# Side-chain replacements in a nanobody against a thioredoxin-like ferredoxin

The target was a thioredoxin-like [2Fe-2S] ferredoxin from the Bacteroidota/Chlorobiota group, possibly one domain of the full protein, and the binder was a 124-residue nanobody. Every structure and binding effect described here was computed, and none is an experimental finding.

Target sequence: MSKKYELPSQVVCMCMGSKCRKYNKDYYKDLKDALKKSHLHHQVEILKTDCTGRCKFAPVVCFQPQNRWLIDFSEKEWQKNIQDLFEIKL

Starting design: QVQLVESGGGLVQAGDSLRLACAASGISISSYGMGWFRQAPGKEREYIARINRHTGATYYADSVKGRYTISRDNAKNTAYLQMNSLKPEDTANYYCAALESVFLNDPFAQAPYWGQGTQVTVSS

Co-folded model of the target and the binder:
């Protein structure tokens, strides 16, 4: 399959609305770098989104296709979820 | 050993107010989202309020919105639920919970620490 038309098997939707971005901007950078180091950046795509309407639960991240919504998380809880889901270290 | 201890329940009349407290030991509540749940006789447990650990933003179920206020005092390691304009249908056992950060589309599966509950009974 050509890289131009390859679709990811997993998507991480990261909310960048004003309340979520305070935390997710750094989490985005960390995940992006870790995926590249692990050669997973073609299988896992990060989609930055506008406010999802869930700002009272900030920060918010969604994992697809699993439909898992991570909310109101600490940095340790973020790292644990990424390690459990993708078997990579942040 | 982690403990959450609810207090402030009791028997009141319709229209009255009550303030529930949830005193924590063995954890710092500043590290958690704090939530209140209730279970009426013969009904499933209902998620009624949450306060975000980061922003202090609050969530309320439609059944209590406008009448209940969740708050916390990190210095006292205590969460609160102010309940105003109480109705007989608010009669339930009320539980506080320290919520780990994950809303997995099933909020009941993500509370590592629960209180034992305090009964609120509202007579007409």
């Amino acid at each position: 399959m050509s890289k131009k038309y390859e679709l990811p098997s997993q998507v991480v939707c990261m909310c960048m609305g004003s309340k979520c971005r305070k935390y997710n901007k750094d989490y985005y950078k960390d995940l992006k770098d870790a995926l590249k180091k692990s050669h997973l950046h073609h299988q896992v795509e990060i989609l930055k989104t506008d406010c999802t309407g869930r700002c009272k639960f900030a920060p918010v991240v969604c994992f697809q296709p699993q439909n898992r919504w991570l909310i109101d998380f600490s940095e340790k809880e973020w790292q644990k979820n990424i390690q459990d889901l993708f078997e990579i270290k942040l | 050993q982690v403990q959450l201890v609810e207090s402030g329940g009791g028997l009141v009349q319709a229209g009255d107010s009550l303030r529930l407290a949830c005193a924590a030991s063995g954890i710092s509540i500043s590290s958690y989202g704090m939530g209140w749940f209730r279970q009426a006789p013969g009904k499933e447990r209902e998620y009624i309020a949450r306060i975000n650990r980061h922003t202090g933003a609050t969530y309320y179920a439609d059944s209590v919105k406008g009448r209940y206020t969740i708050s916390r005092d990190n210095a006292k390691n205590t969460a609160y639920l102010q309940m105003n304009s109480l109705k007989p249908e608010d009669t339930a056992n009320y539980y506080c919970a320290a919520l780990e950060s994950v809303f997995l589309n099933d909020p009941f599966a993500q509370a590592p620490y629960w209180g034992q509950g305090t009964q609120v009974t509202v007579s007409s």

Residues are numbered sequentially along each chain, without an antibody numbering scheme. The starting design sat on the target through CDR2 and CDR3. In CDR2, R50 and R53 formed salt bridges with target D72, and R53 also paired with target E77. Binder N52 hydrogen-bonded to the target backbone at K56 and A58, while H54 lay against target Y23 and P59. In CDR3, S101 rested on target F73 and E77, and N105 reached the backbone of target N67.

Each variant was made from, and compared with, the best design so far, called the parent sequence.

1. H54R replaced a CDR2 histidine that touched target Y23, P59 and D72 and hydrogen-bonded to the backbone of F73. The result was a predicted loss. The variant could not be placed reliably on the target, but a compact ring may suit this spot better than a long, flexible cation.

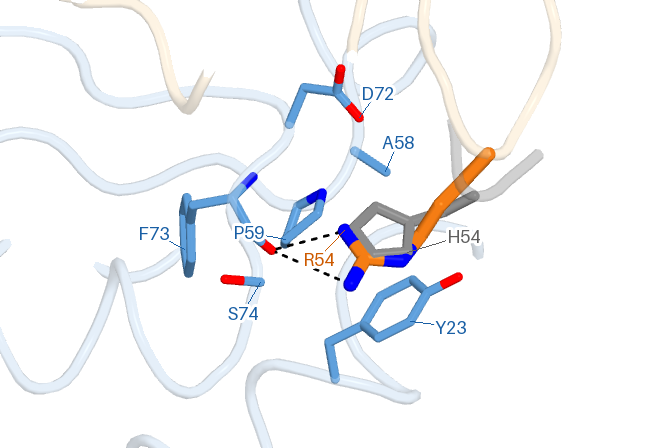
H54R is shown with the old side chain in gray, the new one in orange, and target residues including Y23, P59, D72 and F73 in blue. Here and below, any dashes link polar atoms that lie close in one sampled model; the text follows the consensus of the predictions, so the two can differ.

2. R50Y/N52W changed two CDR2 neighbors of target D72: R50 formed a salt bridge with it, and N52 touched it while bonding to the target backbone at K56 and A58. The variant was expected to be a much weaker binder, and its position was uncertain. Lost charge pairing or crowding by tryptophan could each have been responsible.

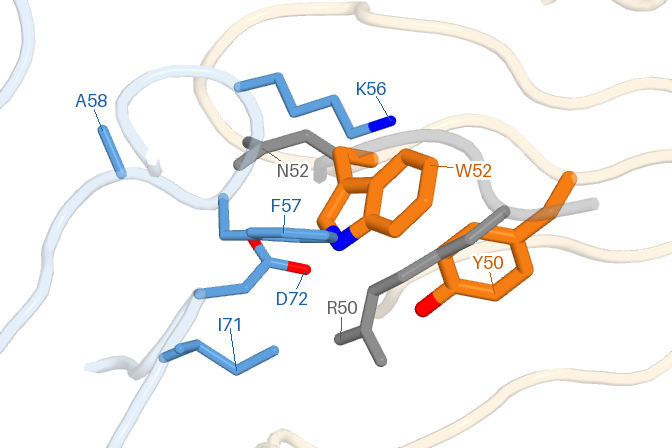
R50Y/N52W is shown with target K56, F57, A58, I71 and D72.

3. T58Y/N105T altered a CDR2 threonine that only grazed target K56 and the CDR3 asparagine bonded to the backbone of target N67. A large predicted loss followed, with no dependable model of the complex. The shorter threonine may have failed to reach that backbone, although the bulky new tyrosine could also have interfered.

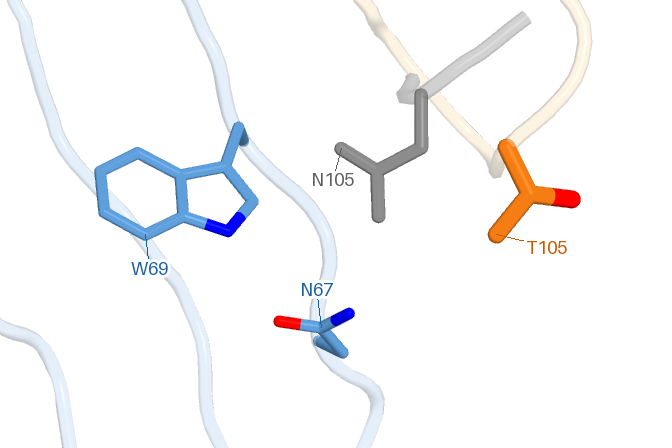
N105T is shown beside target N67 and W69.

4. V102G/A109G removed two CDR3 side chains. V102 had brushed target W69, L70 and I71, while A109 had no lasting contact. The pair was expected to help, and this variant became the parent sequence. G102 made a backbone-to-backbone hydrogen bond with target I71. Binder N52 and T55 gained bonds to the target backbone at F57 and K56, respectively, and H54 gained one to target Y23, while N105 lost its bond to target N67. Glycine plausibly let the loop settle against the target strand, though neither replacement was tested alone.

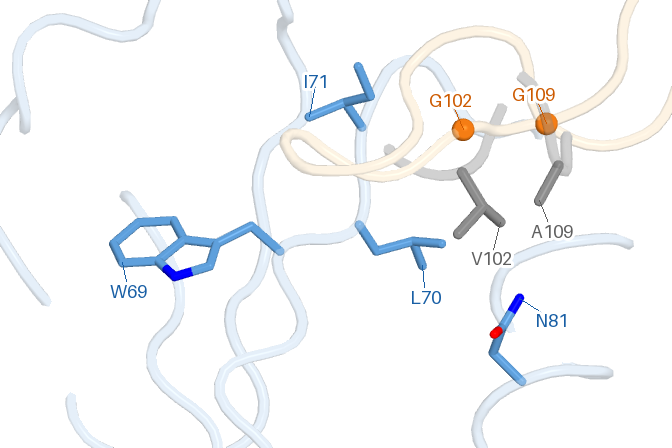
V102G/A109G is shown with target W69, L70, I71 and N81.

5. R53Y/S101I changed both binding loops. R53 had formed salt bridges with target D72 and E77, and S101 had touched target L70, F73 and E77, bonding to the last through its own backbone. This combination was expected to hurt badly. No trustworthy arrangement emerged, but exchanging polar side chains for more hydrophobic ones probably left the target's acids without good partners.

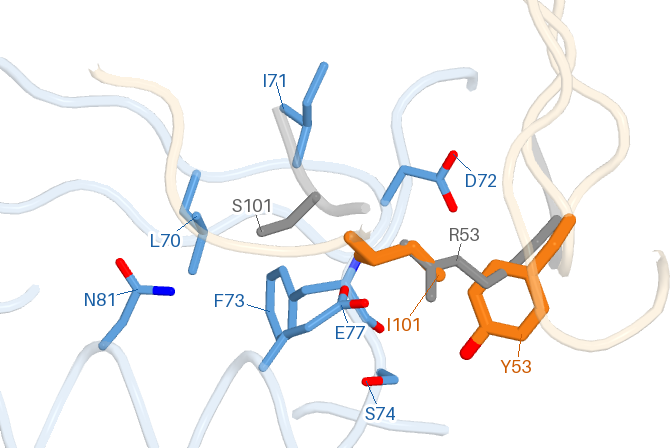
R53Y/S101I is laid onto the earlier design's pose, near target L70, D72, F73 and E77.

6. F103M replaced a CDR3 ring that lay across target R68, W69 and L70. Predicted binding was essentially unchanged, and the parent sequence was kept. Methionine still touched target R68 and L70, though not W69, suggesting that a flexible hydrophobic chain could do much of the ring's work.

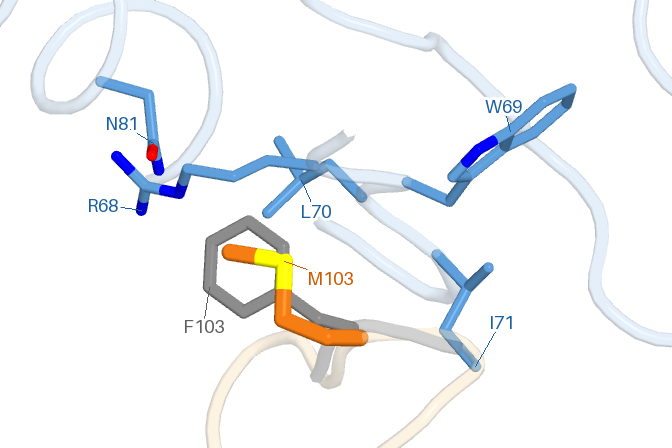
F103M is shown against target R68, W69 and L70.

7. R53Y/E100K replaced the arginine paired with target D72 and E77, together with a CDR3 glutamate that sat against the like-charged E77. The predicted loss was large, and the binding geometry was unresolved. A positive charge at binder position 100 apparently could not stand in for the one removed from position 53, and may have carried its own cost.

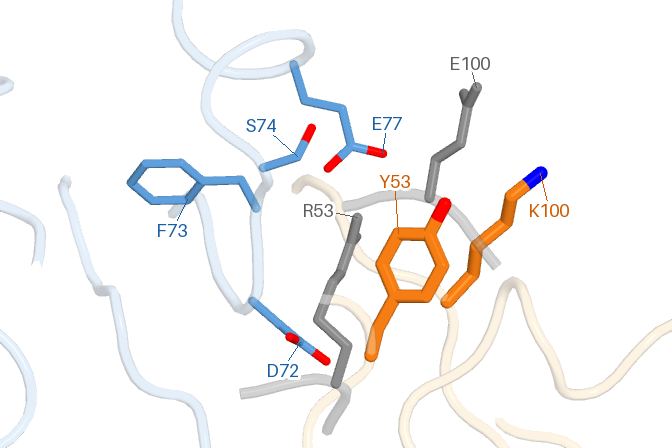
R53Y/E100K is shown with target D72, F73, S74 and E77.

8. R53H changed only that arginine, which besides its salt bridges had touched target F73 and bonded to the backbone of D72. The variant was expected to be a far weaker binder and had no well-defined placement. Histidine is shorter and mostly uncharged at neutral pH, so it probably could not span the two target acids.

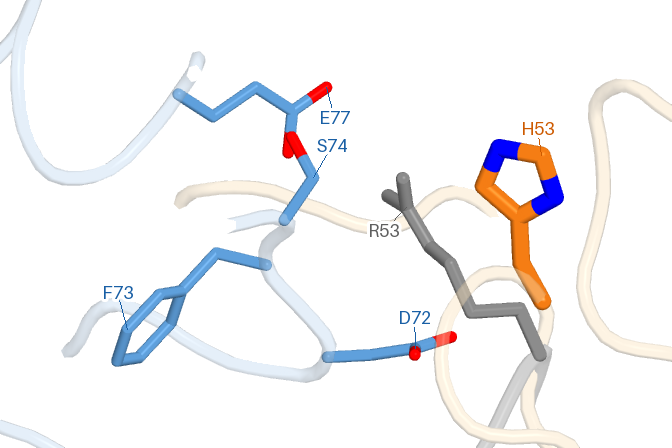
R53H is shown near target D72, F73, S74 and E77.

9. E100N/G102V neutralized the glutamate beside target E77 and restored valine where glycine had bonded to the backbone of target I71. Together they produced a large predicted loss, leaving no reliable contacts to inspect. Valine may have hindered the loop's approach to the strand, but losing the glutamate could have mattered as much.

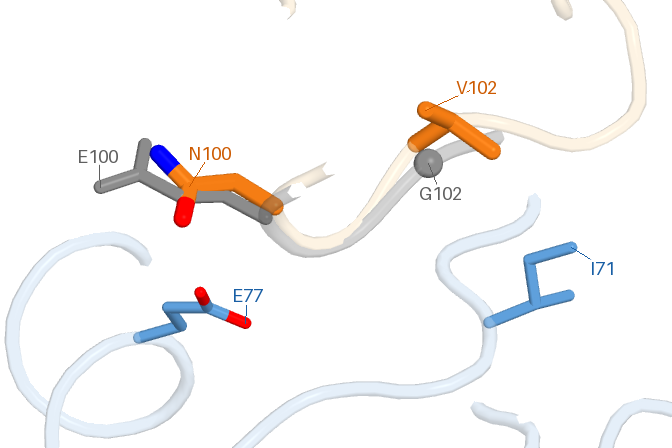
E100N/G102V is shown with target I71 and E77.

10. N52R/G102R put arginines at two positions that bonded to the target backbone, N52 at F57 and A58 and G102 at I71. The pair was expected to hurt severely, and the nanobody's orientation was uncertain. Despite the acidic target D72 nearby, these close approaches may have offered too little room for long, charged chains.

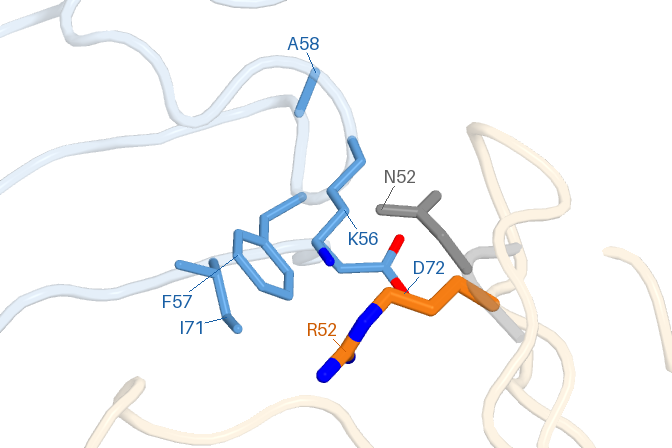
N52R is shown among target K56, F57, A58, I71 and D72.

11. F103Y/Q110N added a hydroxyl to the ring lying on target R68, W69 and L70, and shortened a CDR3 glutamine with no regular target partner. This brought a predicted gain, and both replacements were carried forward. Y103 kept the ring's contacts and added hydrogen bonds to target R68 and N81. Those bonds offered the likeliest explanation, although an indirect contribution from Q110N could not be excluded.

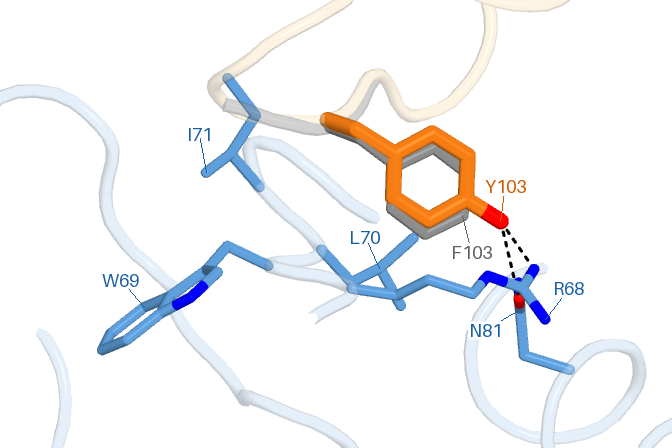
F103Y is shown with target R68, W69, L70 and N81.

12. H54R/G102T replaced the histidine against target Y23, P59 and D72 and the glycine bonded to target I71. The variant was expected to be a weaker binder. Binder R54 still touched target Y23 and bonded to the backbone of F73, but no longer met P59 or D72. T102 kept the backbone bond and leaned on target I71, while binder N52 lost its bonds to target F57 and A58. A poorer CDR2 fit seemed plausible, in line with variant 1.

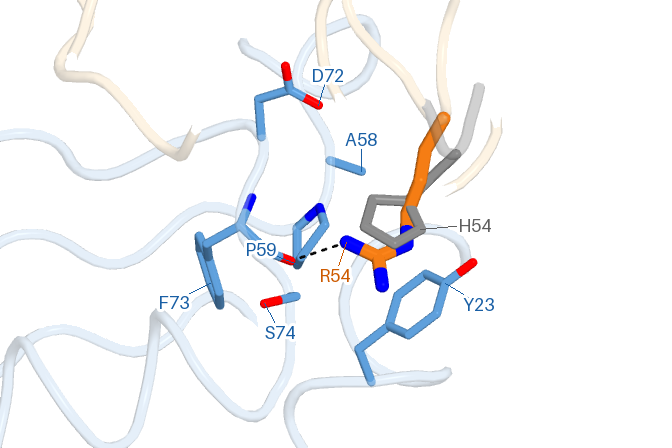
H54R is shown beside target Y23, P59, D72 and F73.

13. R53Y, this time alone, put tyrosine in place of the arginine bridging target D72 and E77. The outcome was a large predicted loss, with no credible docked structure. Together with R53H, this suggested that the site needed arginine's charge and reach, which an aromatic ring could not supply.

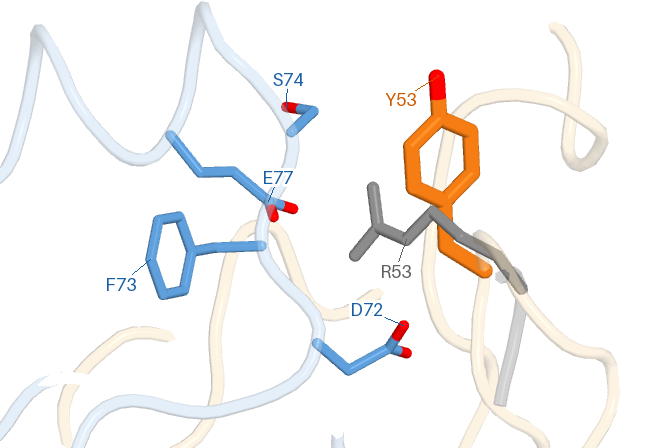
R53Y is shown with target D72, F73, S74 and E77.

14. S101N enlarged the CDR3 serine that touched target L70, F73 and E77. The variant was expected to be a stronger binder and became the parent sequence. N101 stayed against target L70 and F73, kept its backbone bond to E77, and added a hydrogen bond to N81. Binder Y103 gave up its bond to target R68 and its contact with W69. The amide's longer polar reach apparently outweighed those losses.

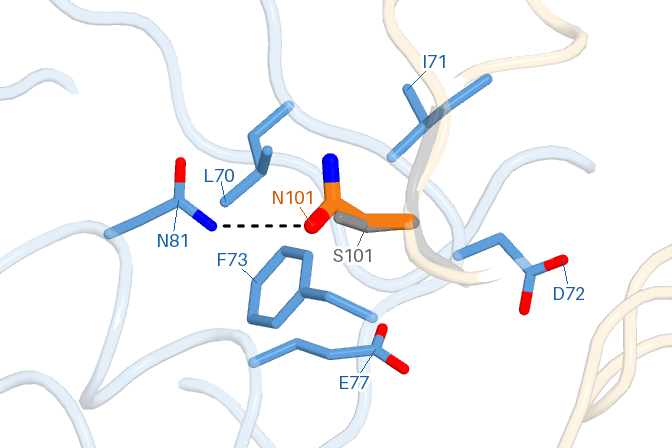
S101N is shown among target L70, F73, E77 and N81.

15. H54Y/G102Y introduced tyrosines at the histidine nestled against target Y23, P59 and D72 and at the glycine bonded to target I71. A large loss was predicted. Y54 touched target Y23, P59 and F73 but lacked histidine's hydrogen bond to Y23 and its contact with D72. Y102 kept the backbone bond and pressed on target I71 and D72, while binder R50 ceased to lie closely against D72. The rings may have disturbed the fit around that aspartate, despite new hydrogen bonds from binder Y103 and N105.

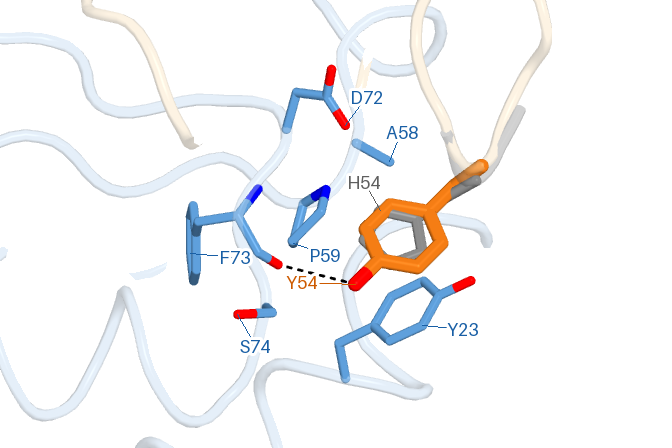
H54Y is shown near target Y23, P59, D72 and F73.

16. E100K reversed the charge of the binder glutamate that rested against target E77. The replacement was expected to hurt greatly. Lysine hardly reached E77 and formed no salt bridge, while binder Y103 gained contacts with target R68, W69 and N81. These contacts did not explain the size of the loss, though glutamate may have helped hold CDR3 in shape.

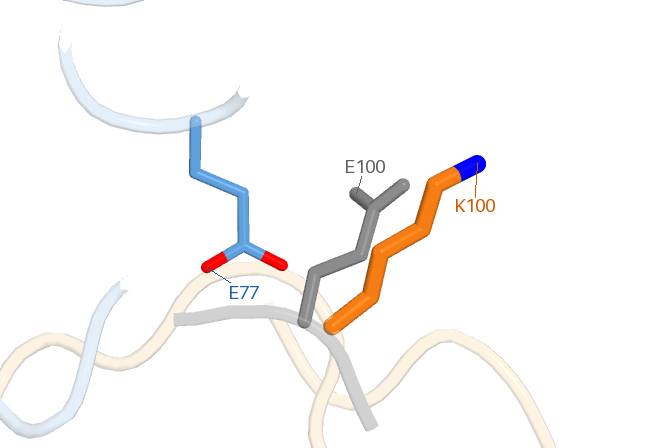
E100K is shown beside target E77.

17. S28T added a methyl group to a CDR1 serine that made no persistent contact with the target. It was expected to make little difference and was not kept. Threonine also stayed clear of the target, which probably accounted for the neutral result.

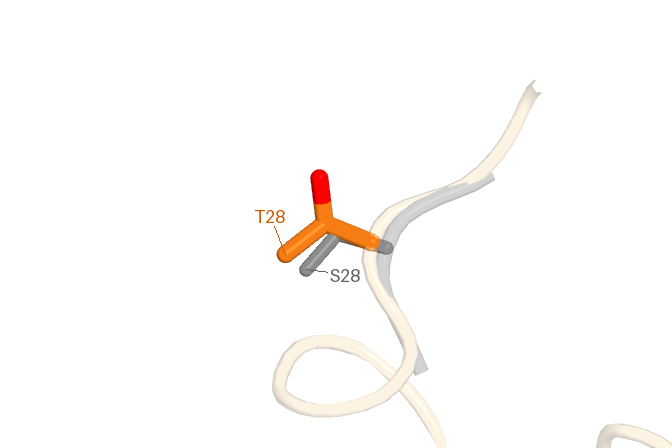
S28T is shown with no target residue close enough to be drawn.

18. T55Y/G102F replaced a CDR2 threonine that touched target K56 and bonded to its backbone, along with the glycine bonded to target I71. The result was a predicted loss. Y55 instead met target K19, Y23 and A58, and F102 rested on target I71 with the backbone bond intact. Binder H54 gained bonds to target D72, but N52 lost its bonds to target F57 and A58, and R50 lay less closely against D72. The added bulk seemingly shifted CDR2 into a less favorable fit.

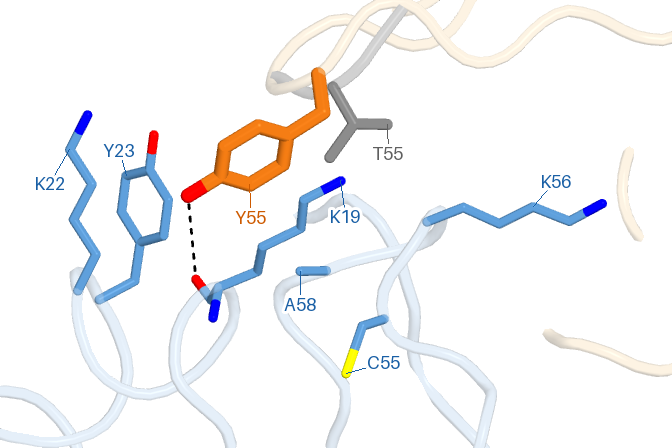
T55Y is shown with target K19, Y23, K56 and A58.

19. N101D swapped an amide for an acid where the binder touched target L70 and F73 and bonded to E77 and N81. The variant was expected to be a weaker binder. D101 preserved those contacts but placed a negative charge against target E77. Since the two side chains are nearly the same shape, repulsion was the likely cause.

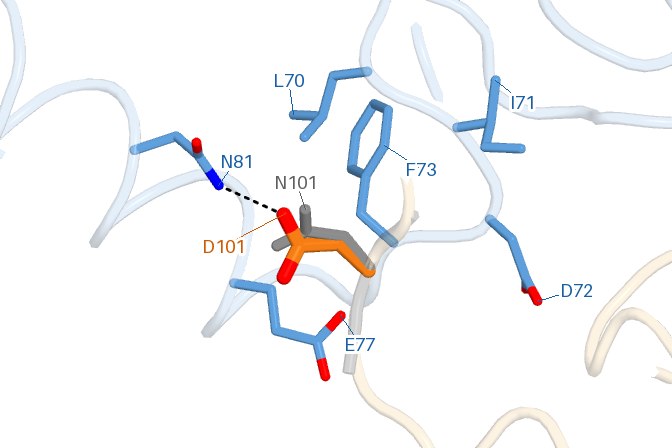
N101D is shown among target L70, F73, E77 and N81.

The best design was variant 14, which carried S101N/V102G/F103Y/A109G/Q110N. It was expected to be a much stronger binder than the starting design, although its interface was predicted with only moderate confidence.

Final design: QVQLVESGGGLVQAGDSLRLACAASGISISSYGMGWFRQAPGKEREYIARINRHTGATYYADSVKGRYTISRDNAKNTAYLQMNSLKPEDTANYYCAALENGYLNDPFGNAPYWGQGTQVTVSS

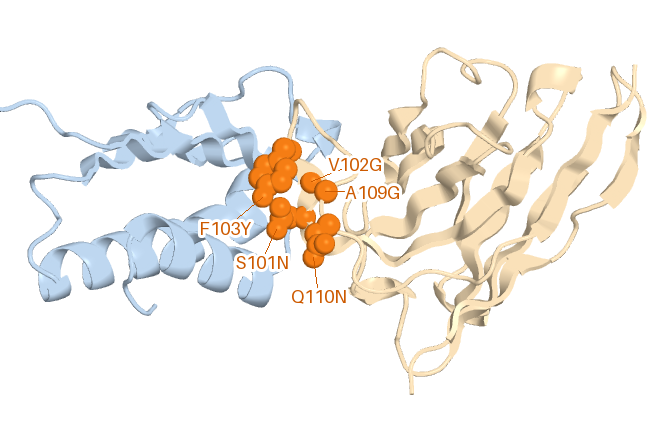
The whole final complex is shown with the target in pale blue, the binder in pale orange, and side chains that differ from the start as orange spheres.

The predictions favored a binder that met target D72 and E77 with well-placed positive charge. Arginine at binder position 53 was the clearest requirement, and histidine was preferred to arginine at 54, against target Y23 and P59. Binder R50 added a salt bridge to target D72, and the small polar N52 and T55 bonded to the target backbone from K56 to A58, though these three were changed only alongside other replacements.

In CDR3, the predictions favored a neutral amide at 101 that reached target N81, glycine at 102 against target I71, and tyrosine at 103 over target R68 and L70, with the last two preferences resting on paired replacements. The hydrophobic L104, never varied, lay against target R54, F57, W69 and I71 and bonded backbone to backbone with W69. The predictions argued against rings at binder position 53, an acid at 101, and lysine in place of E100, despite the acidic target residue beside it. They also disfavored every combination that added bulk at 52 or 102, where the binder ran close to the target's backbone.